Antibody Fv variants against the U-box domain of Arabidopsis thaliana U-box domain-containing protein 34

Target sequence: RAPSHYFCPILREIMEEPEIAADGFTYERKAILAWLEKHNISPVTRQKLDHFKLTPNHTLRSAIRDWKSRVRFS

Starting Fv, numbered sequentially along each chain: VH: QVQLVQSGAEVKKPGASVKVSCKAFGYSLTFYYVHWVRQAPGQGLEWVGWILFEFGKKNYAQKFQGRVTMTRDTSISTAYMELSRLRSDDTAVYYCARMEIGQLYMDIWGQGTMVTVSS VL: DIQMTQSPSSVSASVGDRVTIACRASESIYNLLNWYQQRPGKAPQLLIYAASSLQSGVPSRFSGSGSGTDFTLTINSLQPEDFATYYCQQAGGRTSTFGGGTKLEIK

Structure prediction before any mutation:
Amino acid sequence: RAPSHYFCPILREIMEEPEIAADGFTYERKAILAWLEKHNISPVTRQKLDHFKLTPNHTLRSAIRDWKSRVRFS
Amino acid sequence: QVQLVQSGAEVKKPGASVKVSCKAFGYSLTFYYVHWVRQAPGQGLEWVGWILFEFGKKNYAQKFQGRVTMTRDTSISTAYMELSRLRSDDTAVYYCARMEIGQLYMDIWGQGTMVTVSS
Amino acid sequence: DIQMTQSPSSVSASVGDRVTIACRASESIYNLLNWYQQRPGKAPQLLIYAASSLQSGVPSRFSGSGSGTDFTLTINSLQPEDFATYYCQQAGGRTSTFGGGTKLEIK
Repeated sequence: RAPSHYFCPILREIMEEPEIAADGFTYERKAILAWLEKHNISPVTRQKLDHFKLTPNHTLRSAIRDWKSRVRFS
Repeated sequence: QVQLVQSGAEVKKPGASVKVSCKAFGYSLTFYYVHWVRQAPGQGLEWVGWILFEFGKKNYAQKFQGRVTMTRDTSISTAYMELSRLRSDDTAVYYCARMEIGQLYMDIWGQGTMVTVSS
Repeated sequence: DIQMTQSPSSVSASVGDRVTIACRASESIYNLLNWYQQRPGKAPQLLIYAASSLQSGVPSRFSGSGSGTDFTLTINSLQPEDFATYYCQQAGGRTSTFGGGTKLEIK
């Protein structure tokens, strides 16, 4: 019932802390951090990442939390 | 070229456990989930679960929760599925299949492993 | 879990026929539906992903359509090698589910 883009591409779980990586994809923070400890390439595109900085995806986090509250009270 | 090769057929008694292996040849499973799918004789496909090879994270169908364990050995590019407390209705061909991270389909399947549970 | 209902469970057809197989999801899965072919004694093979995208090497006589809850696989001009069982699979979210299968038999 959750939209597919609410799921981490690595973990396939609904994200709690969505983070945008250098490849433009959003991942669960813990998953992408663990990936970057071992790899310098995108888990999705297989291309080398320009940097390892992660940016919180606030809009997506809010959408996910809003969706969860509606399901809980529906 | 690109293959998943599974361990051989098994015959087990009720109450036992079975462990099926699935080895990648010609590549690393770093960028893949390994799914396990079973098929009872004359029946359809039933999803058992997946393991994310690099991290070891697992996700099981509710029906198998508590009886199935999926593991992997990264040094030999091999995934495993162990099913415990076997019953006669666990008799099936068990397939492994890979799914690339970022994709949502299984593109390469193993040849299947027949597991027969009989008293 | 999302339930996948496939129909018909079997169909008899002749070489050259056009066949349509239906798959319905219990809730919207957007376009996240795959189709697999399984020939007797063989592992399944991917035909179509994302509802309508043909996997590399799959003949153009196969096509998929649909979104949301209702999906179809169409085989135009059946060939002898197409007599097999076809499964849909929902691919969205944490888990996966297959339809019950459609056996395509030669008339």

All structures and binding effects described here were computed, not measured.

1. The first candidate introduced heavy-chain Y33L into the starting template. In CDR-H1, Tyr33 had hydrogen-bonded to the backbone of target Pro9 and Ile10 and rested against Ile10 and Arg12. Predicted affinity was essentially unchanged, and the edit was not kept. Leu33 touched only target Arg12, which heavy-chain Met99 no longer reached. The contacts did not explain why these losses were tolerated.

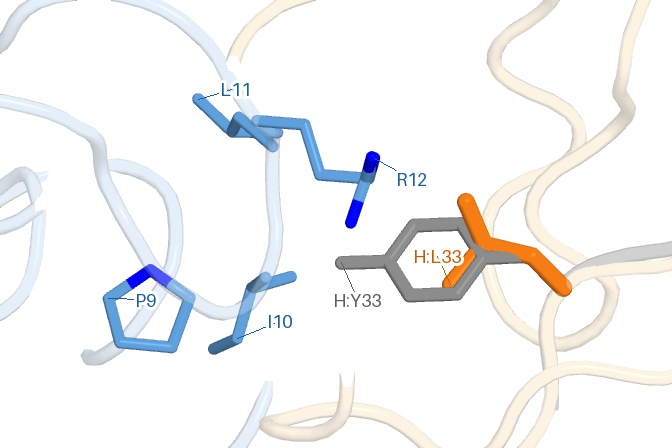
Heavy-chain Y33L beside target Pro9, Ile10 and Arg12, with the old side chain gray, the new one orange and target residues blue. These views use one predicted model apiece and draw its polar contacts as dashes; a bond that most other predictions lack is treated as absent in the text.

2. Heavy-chain E100Y replaced a CDR-H3 glutamate that formed a salt bridge with target Arg46. The edit was computed to be unfavorable. No reliable pose emerged, but the rigid ring may have fitted too poorly to compensate for the lost charge pair.

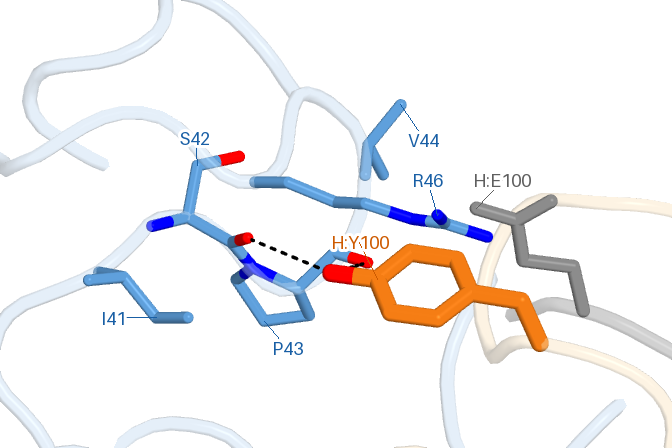
Heavy-chain E100Y near target Pro43, Val44 and Arg46.

3. Heavy-chain F55S changed a CDR-H2 residue that lay against target Ile10 and the helical Ala31, Ala34 and Trp35. This candidate came out behind in the prediction. Its placement was uncertain; a small, polar serine presumably covered this hydrophobic patch poorly.

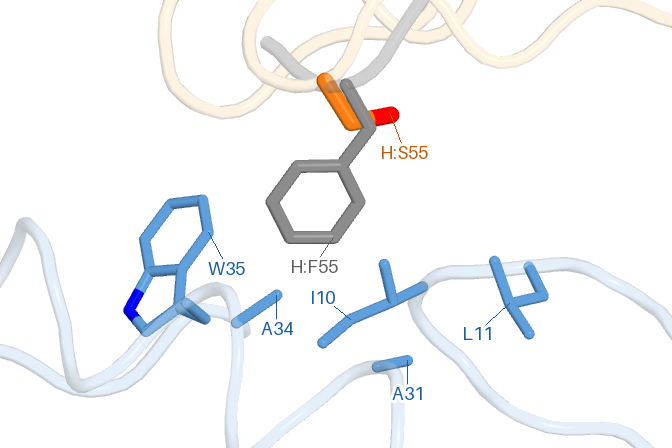
Heavy-chain F55S with target Ile10, Ala31, Ala34 and Trp35.

4. Heavy-chain E54Q (CDR-H2) was combined with light-chain G93L (CDR-L3). Glu54 had contacted target Trp35 and hydrogen-bonded to His39, while the Gly93 backbone had hydrogen-bonded to target Arg12. Predicted affinity decreased, and the complex could not be modelled with confidence. Either removing the charge or crowding the glycine site could have been responsible.

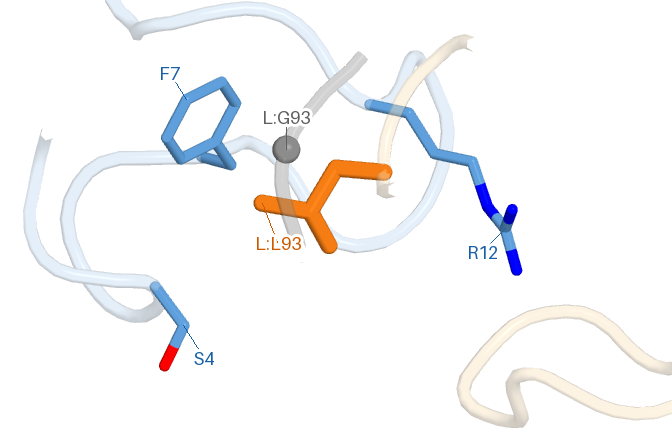
Light-chain G93L near target Ser4, Phe7 and Arg12.

5. Heavy-chain F31L exchanged a CDR-H1 ring that touched target Trp35, Ile41 and Arg46. The result was a poorer predicted binder, with no dependable pose. Although hydrophobic, leucine lacks the broad, flat face that probably suited the tryptophan and arginine.

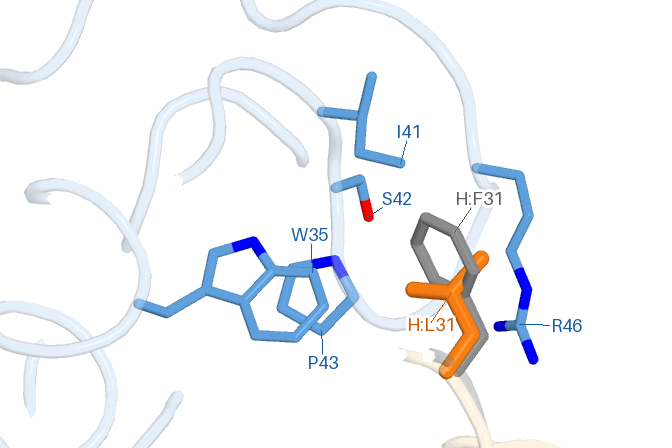
Heavy-chain F31L beside target Trp35, Ile41 and Arg46.

6. Heavy-chain Y33R replaced the tyrosine that engaged target Pro9, Ile10 and Arg12. It was computed to be unfavorable, and its contacts could not be assigned. Since leucine had been tolerated, a positive charge near target Arg12 was a likelier cause than the lost hydrogen bonds.

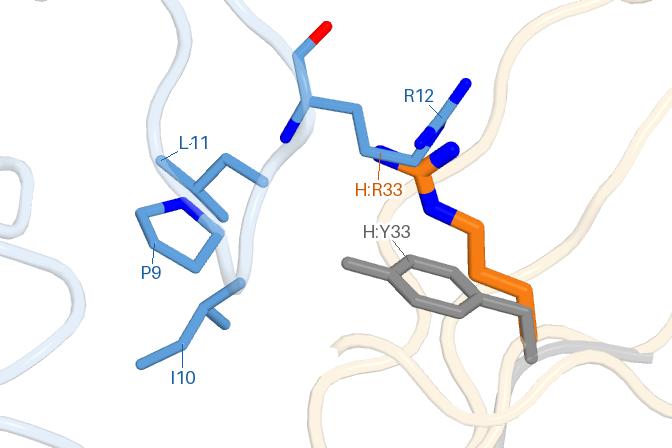
Heavy-chain Y33R, laid onto the template's pose, near target Pro9, Ile10 and Arg12.

7. Heavy-chain F55L and E100L together altered the phenylalanine on target Ile10, Ala31, Ala34 and Trp35 and the glutamate paired with target Arg46. Predicted affinity increased greatly, and this candidate became the template. Leu55 retained target Ala34 and Trp35, and Leu100 lay against target Arg46. Heavy-chain Ile101 gained contact with target Val44 and a backbone hydrogen bond to Arg46, although heavy-chain framework Arg72 approached the like-charged target Lys38. The leucines may have let CDR-H3 settle more closely, but neither was tested alone.

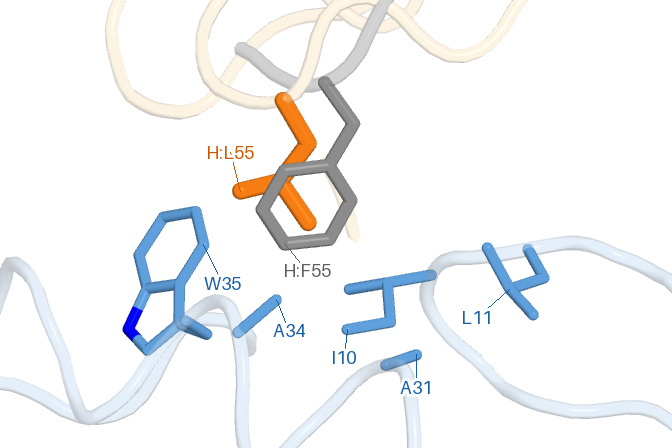
Heavy-chain F55L with target Ile10, Ala31, Ala34 and Trp35.

8. Heavy-chain F31R replaced a ring that now contacted target Trp35, Ile41, Pro43 and Arg46. The candidate came out far behind in the prediction and could not be placed reliably. Arginine plausibly brought an unwelcome charge onto a largely nonpolar patch beside target Arg46.

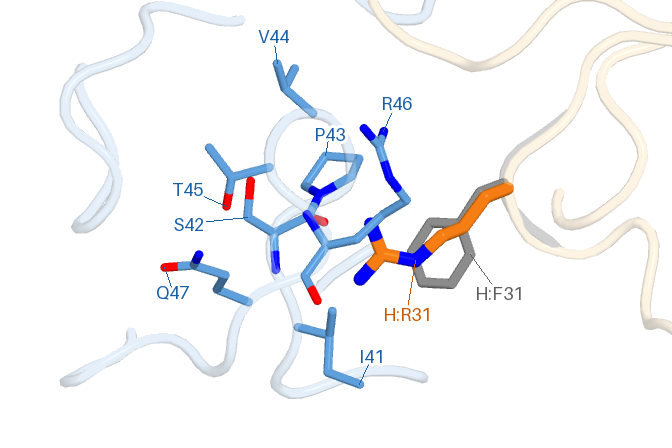
Heavy-chain F31R, laid onto the template's pose, near target Ile41, Pro43 and Arg46.

9. Heavy-chain Y33M was paired with heavy-chain L52I (CDR-H2). Tyr33 had engaged target Pro9, Ile10 and Arg12, and Leu52 had also touched target Ile10. Predicted affinity decreased sharply, leaving the pose unresolved. Reshaping two neighbors of target Ile10 may have spoiled the fit there, though their contributions could not be separated.

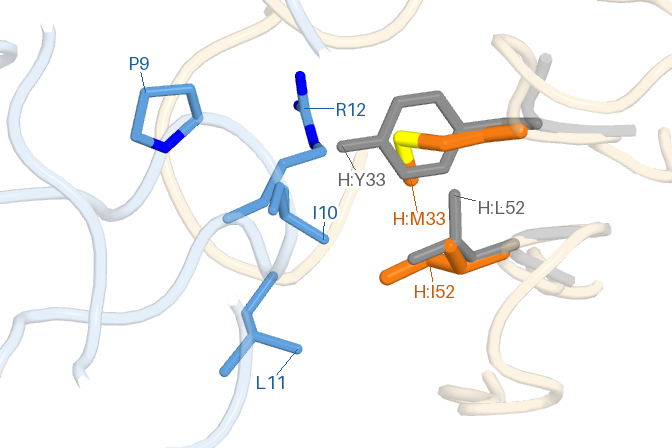
Heavy-chain Y33M and L52I around target Pro9, Ile10 and Arg12.

10. Heavy-chain E54R reversed the charge of a residue that contacted target Trp35, Lys38 and His39 and hydrogen-bonded to the histidine. This was a much poorer predicted binder. No trustworthy pose was obtained, but repulsion from target Lys38 and loss of a hydrogen-bond acceptor were likely causes.

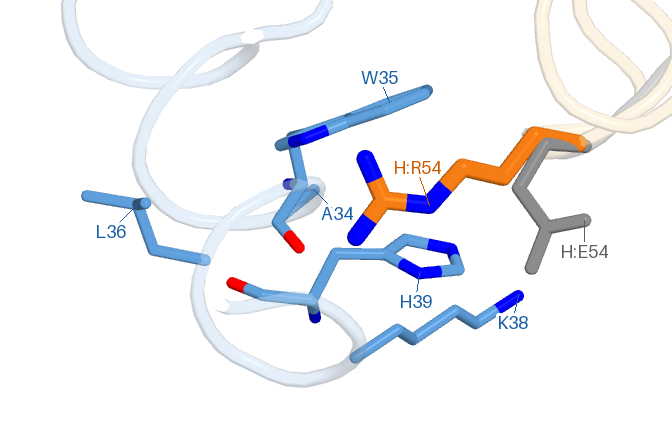
Heavy-chain E54R, laid onto the template's pose, near target Trp35, Lys38 and His39.

11. Heavy-chain I101V shortened a CDR-H3 residue that touched target Ile10, Trp35, Pro43 and Val44 and made a backbone hydrogen bond to Arg46. The edit was computed to be unfavorable. Valine preserved the hydrogen bond but no longer reached target Trp35 or Val44, suggesting that isoleucine's extra carbon helped fill this site.

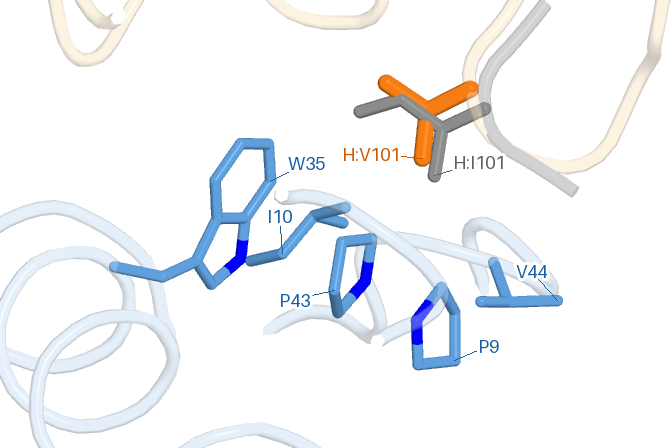
Heavy-chain I101V among target Ile10, Trp35, Pro43 and Val44.

12. Light-chain Y30K changed a CDR-L1 tyrosine that only grazed target Arg1 and Pro3. The candidate came out ahead in the prediction and became the template. Lys30 made no persistent target contact, so the contacts offered no clear reason for the gain.

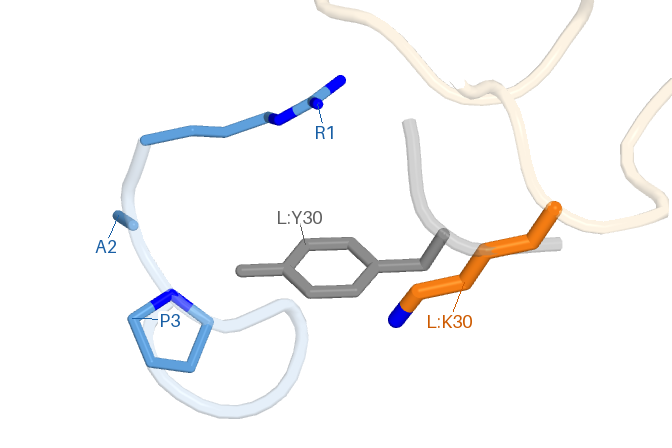
Light-chain Y30K near target Arg1, Ala2 and Pro3.

13. Heavy-chain K57Y replaced a CDR-H2 lysine that rested on target Leu11 and formed a salt bridge with Glu13. Predicted affinity stayed about level, and the template was retained. Tyr57 kept only the contact with target Leu11. Elsewhere, heavy-chain Glu54 gained contact with target Lys38, and light-chain Glu27 lost its salt bridge to target Arg1. Neither lost charge pair appeared essential.

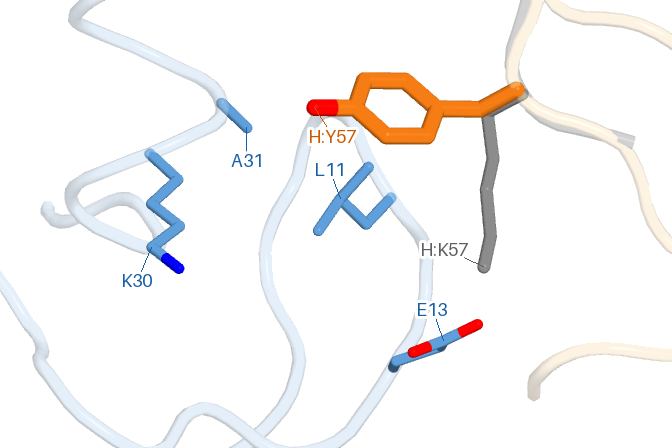
Heavy-chain K57Y beside target Leu11 and Glu13.

14. Heavy-chain F31I accompanied light-chain E27W (CDR-L1). Phe31 had contacted target Trp35, Ile41, Pro43 and Arg46, and Glu27 had formed a salt bridge with target Arg1. Together they were computed to be strongly unfavorable. Ile31 reached only target Arg46, Trp27 merely brushed target Arg1, and heavy-chain Leu55 lost target Trp35. Thinner packing around Trp35 was consistent with the other edits at heavy-chain position 31, although the light-chain edit may have contributed.

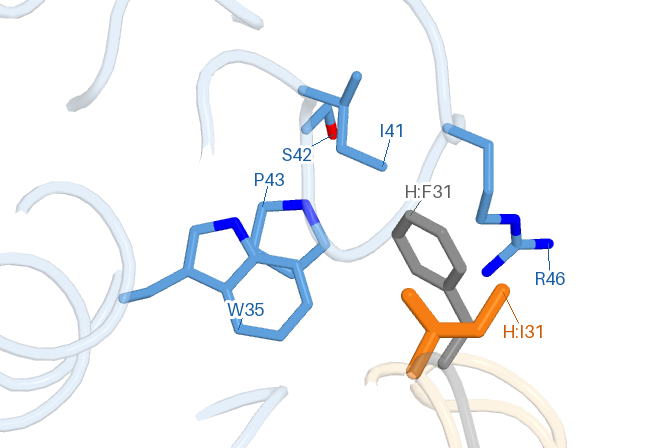
Heavy-chain F31I with target Trp35, Ile41, Pro43 and Arg46.

15. Heavy-chain L104D replaced a CDR-H3 leucine in marginal contact with target Arg12. Predicted affinity increased, and the edit joined the template. Asp104 formed a salt bridge with target Arg12, which gained a backbone hydrogen bond from heavy-chain Gln103 and lost one from light-chain Ala91. The carboxylate probably helped by giving this arginine a countercharge.

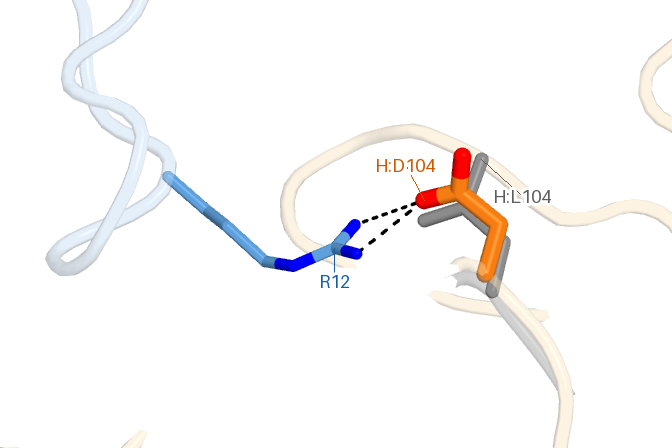
Heavy-chain L104D beside target Arg12.

16. Light-chain K30Y and R94A (CDR-L3) changed a lysine that skimmed target Ser4 and an arginine that lay against target Glu13. The candidate came out about even in the prediction and was not adopted. Tyr30 hydrogen-bonded to the target Arg1 backbone and touched Pro3, Ala94 made a backbone-to-backbone hydrogen bond with target Arg12, and light-chain Ile2 met target Arg1. These gains may have been offset as heavy-chain Ile101 lost its contacts with target Ile10, Val44 and Arg46.

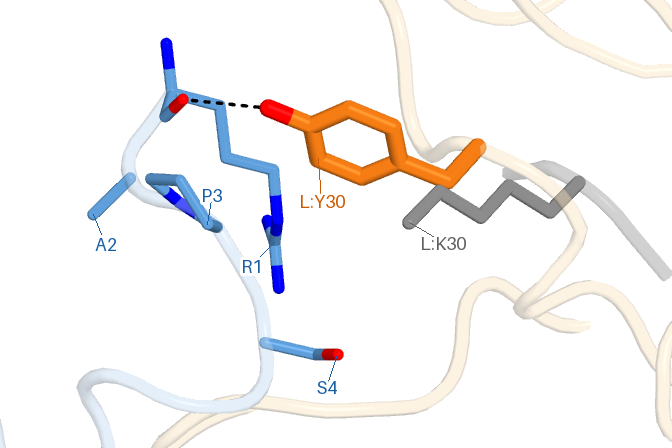
Light-chain K30Y near target Arg1, Pro3 and Ser4.

Candidate 15 was the best overall, carrying heavy-chain F55L, E100L and L104D and light-chain Y30K. It was a far better predicted binder than the starting Fv, and its interface was modelled with confidence.

Final Fv: VH: QVQLVQSGAEVKKPGASVKVSCKAFGYSLTFYYVHWVRQAPGQGLEWVGWILFELGKKNYAQKFQGRVTMTRDTSISTAYMELSRLRSDDTAVYYCARMLIGQDYMDIWGQGTMVTVSS VL: DIQMTQSPSSVSASVGDRVTIACRASESIKNLLNWYQQRPGKAPQLLIYAASSLQSGVPSRFSGSGSGTDFTLTINSLQPEDFATYYCQQAGGRTSTFGGGTKLEIK

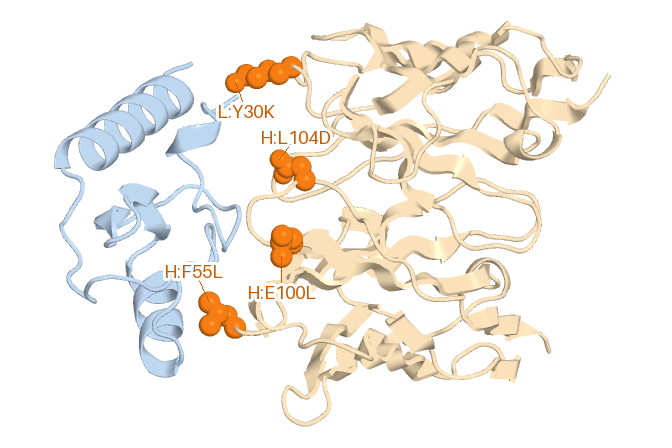
The final complex, with the target pale blue, the Fv pale orange and side chains differing from the start as orange spheres.

Overall, the predictions favored hydrophobic heavy-chain coverage of the target surface around Ile10, Trp35, Pro43 and Arg46: an aromatic ring at position 31, isoleucine over valine at 101, and leucines at 55 and 100, supported only as a pair. Heavy-chain Tyr33 and Leu52 flanked target Ile10, with leucine also tolerated at 33. Around this patch they favored acidic partners for basic residues, with heavy-chain Glu54 at target Lys38 and His39, and heavy-chain Asp104 at target Arg12, which also lay against heavy-chain Trp50 and Met99. Heavy-chain position 57 accepted lysine or tyrosine, and lysine was preferred at light-chain position 30 when edited alone. The predictions disfavored heavy-chain arginine at 31, 33 or 54, aliphatic replacements at 31, serine at 55 and tyrosine at 100.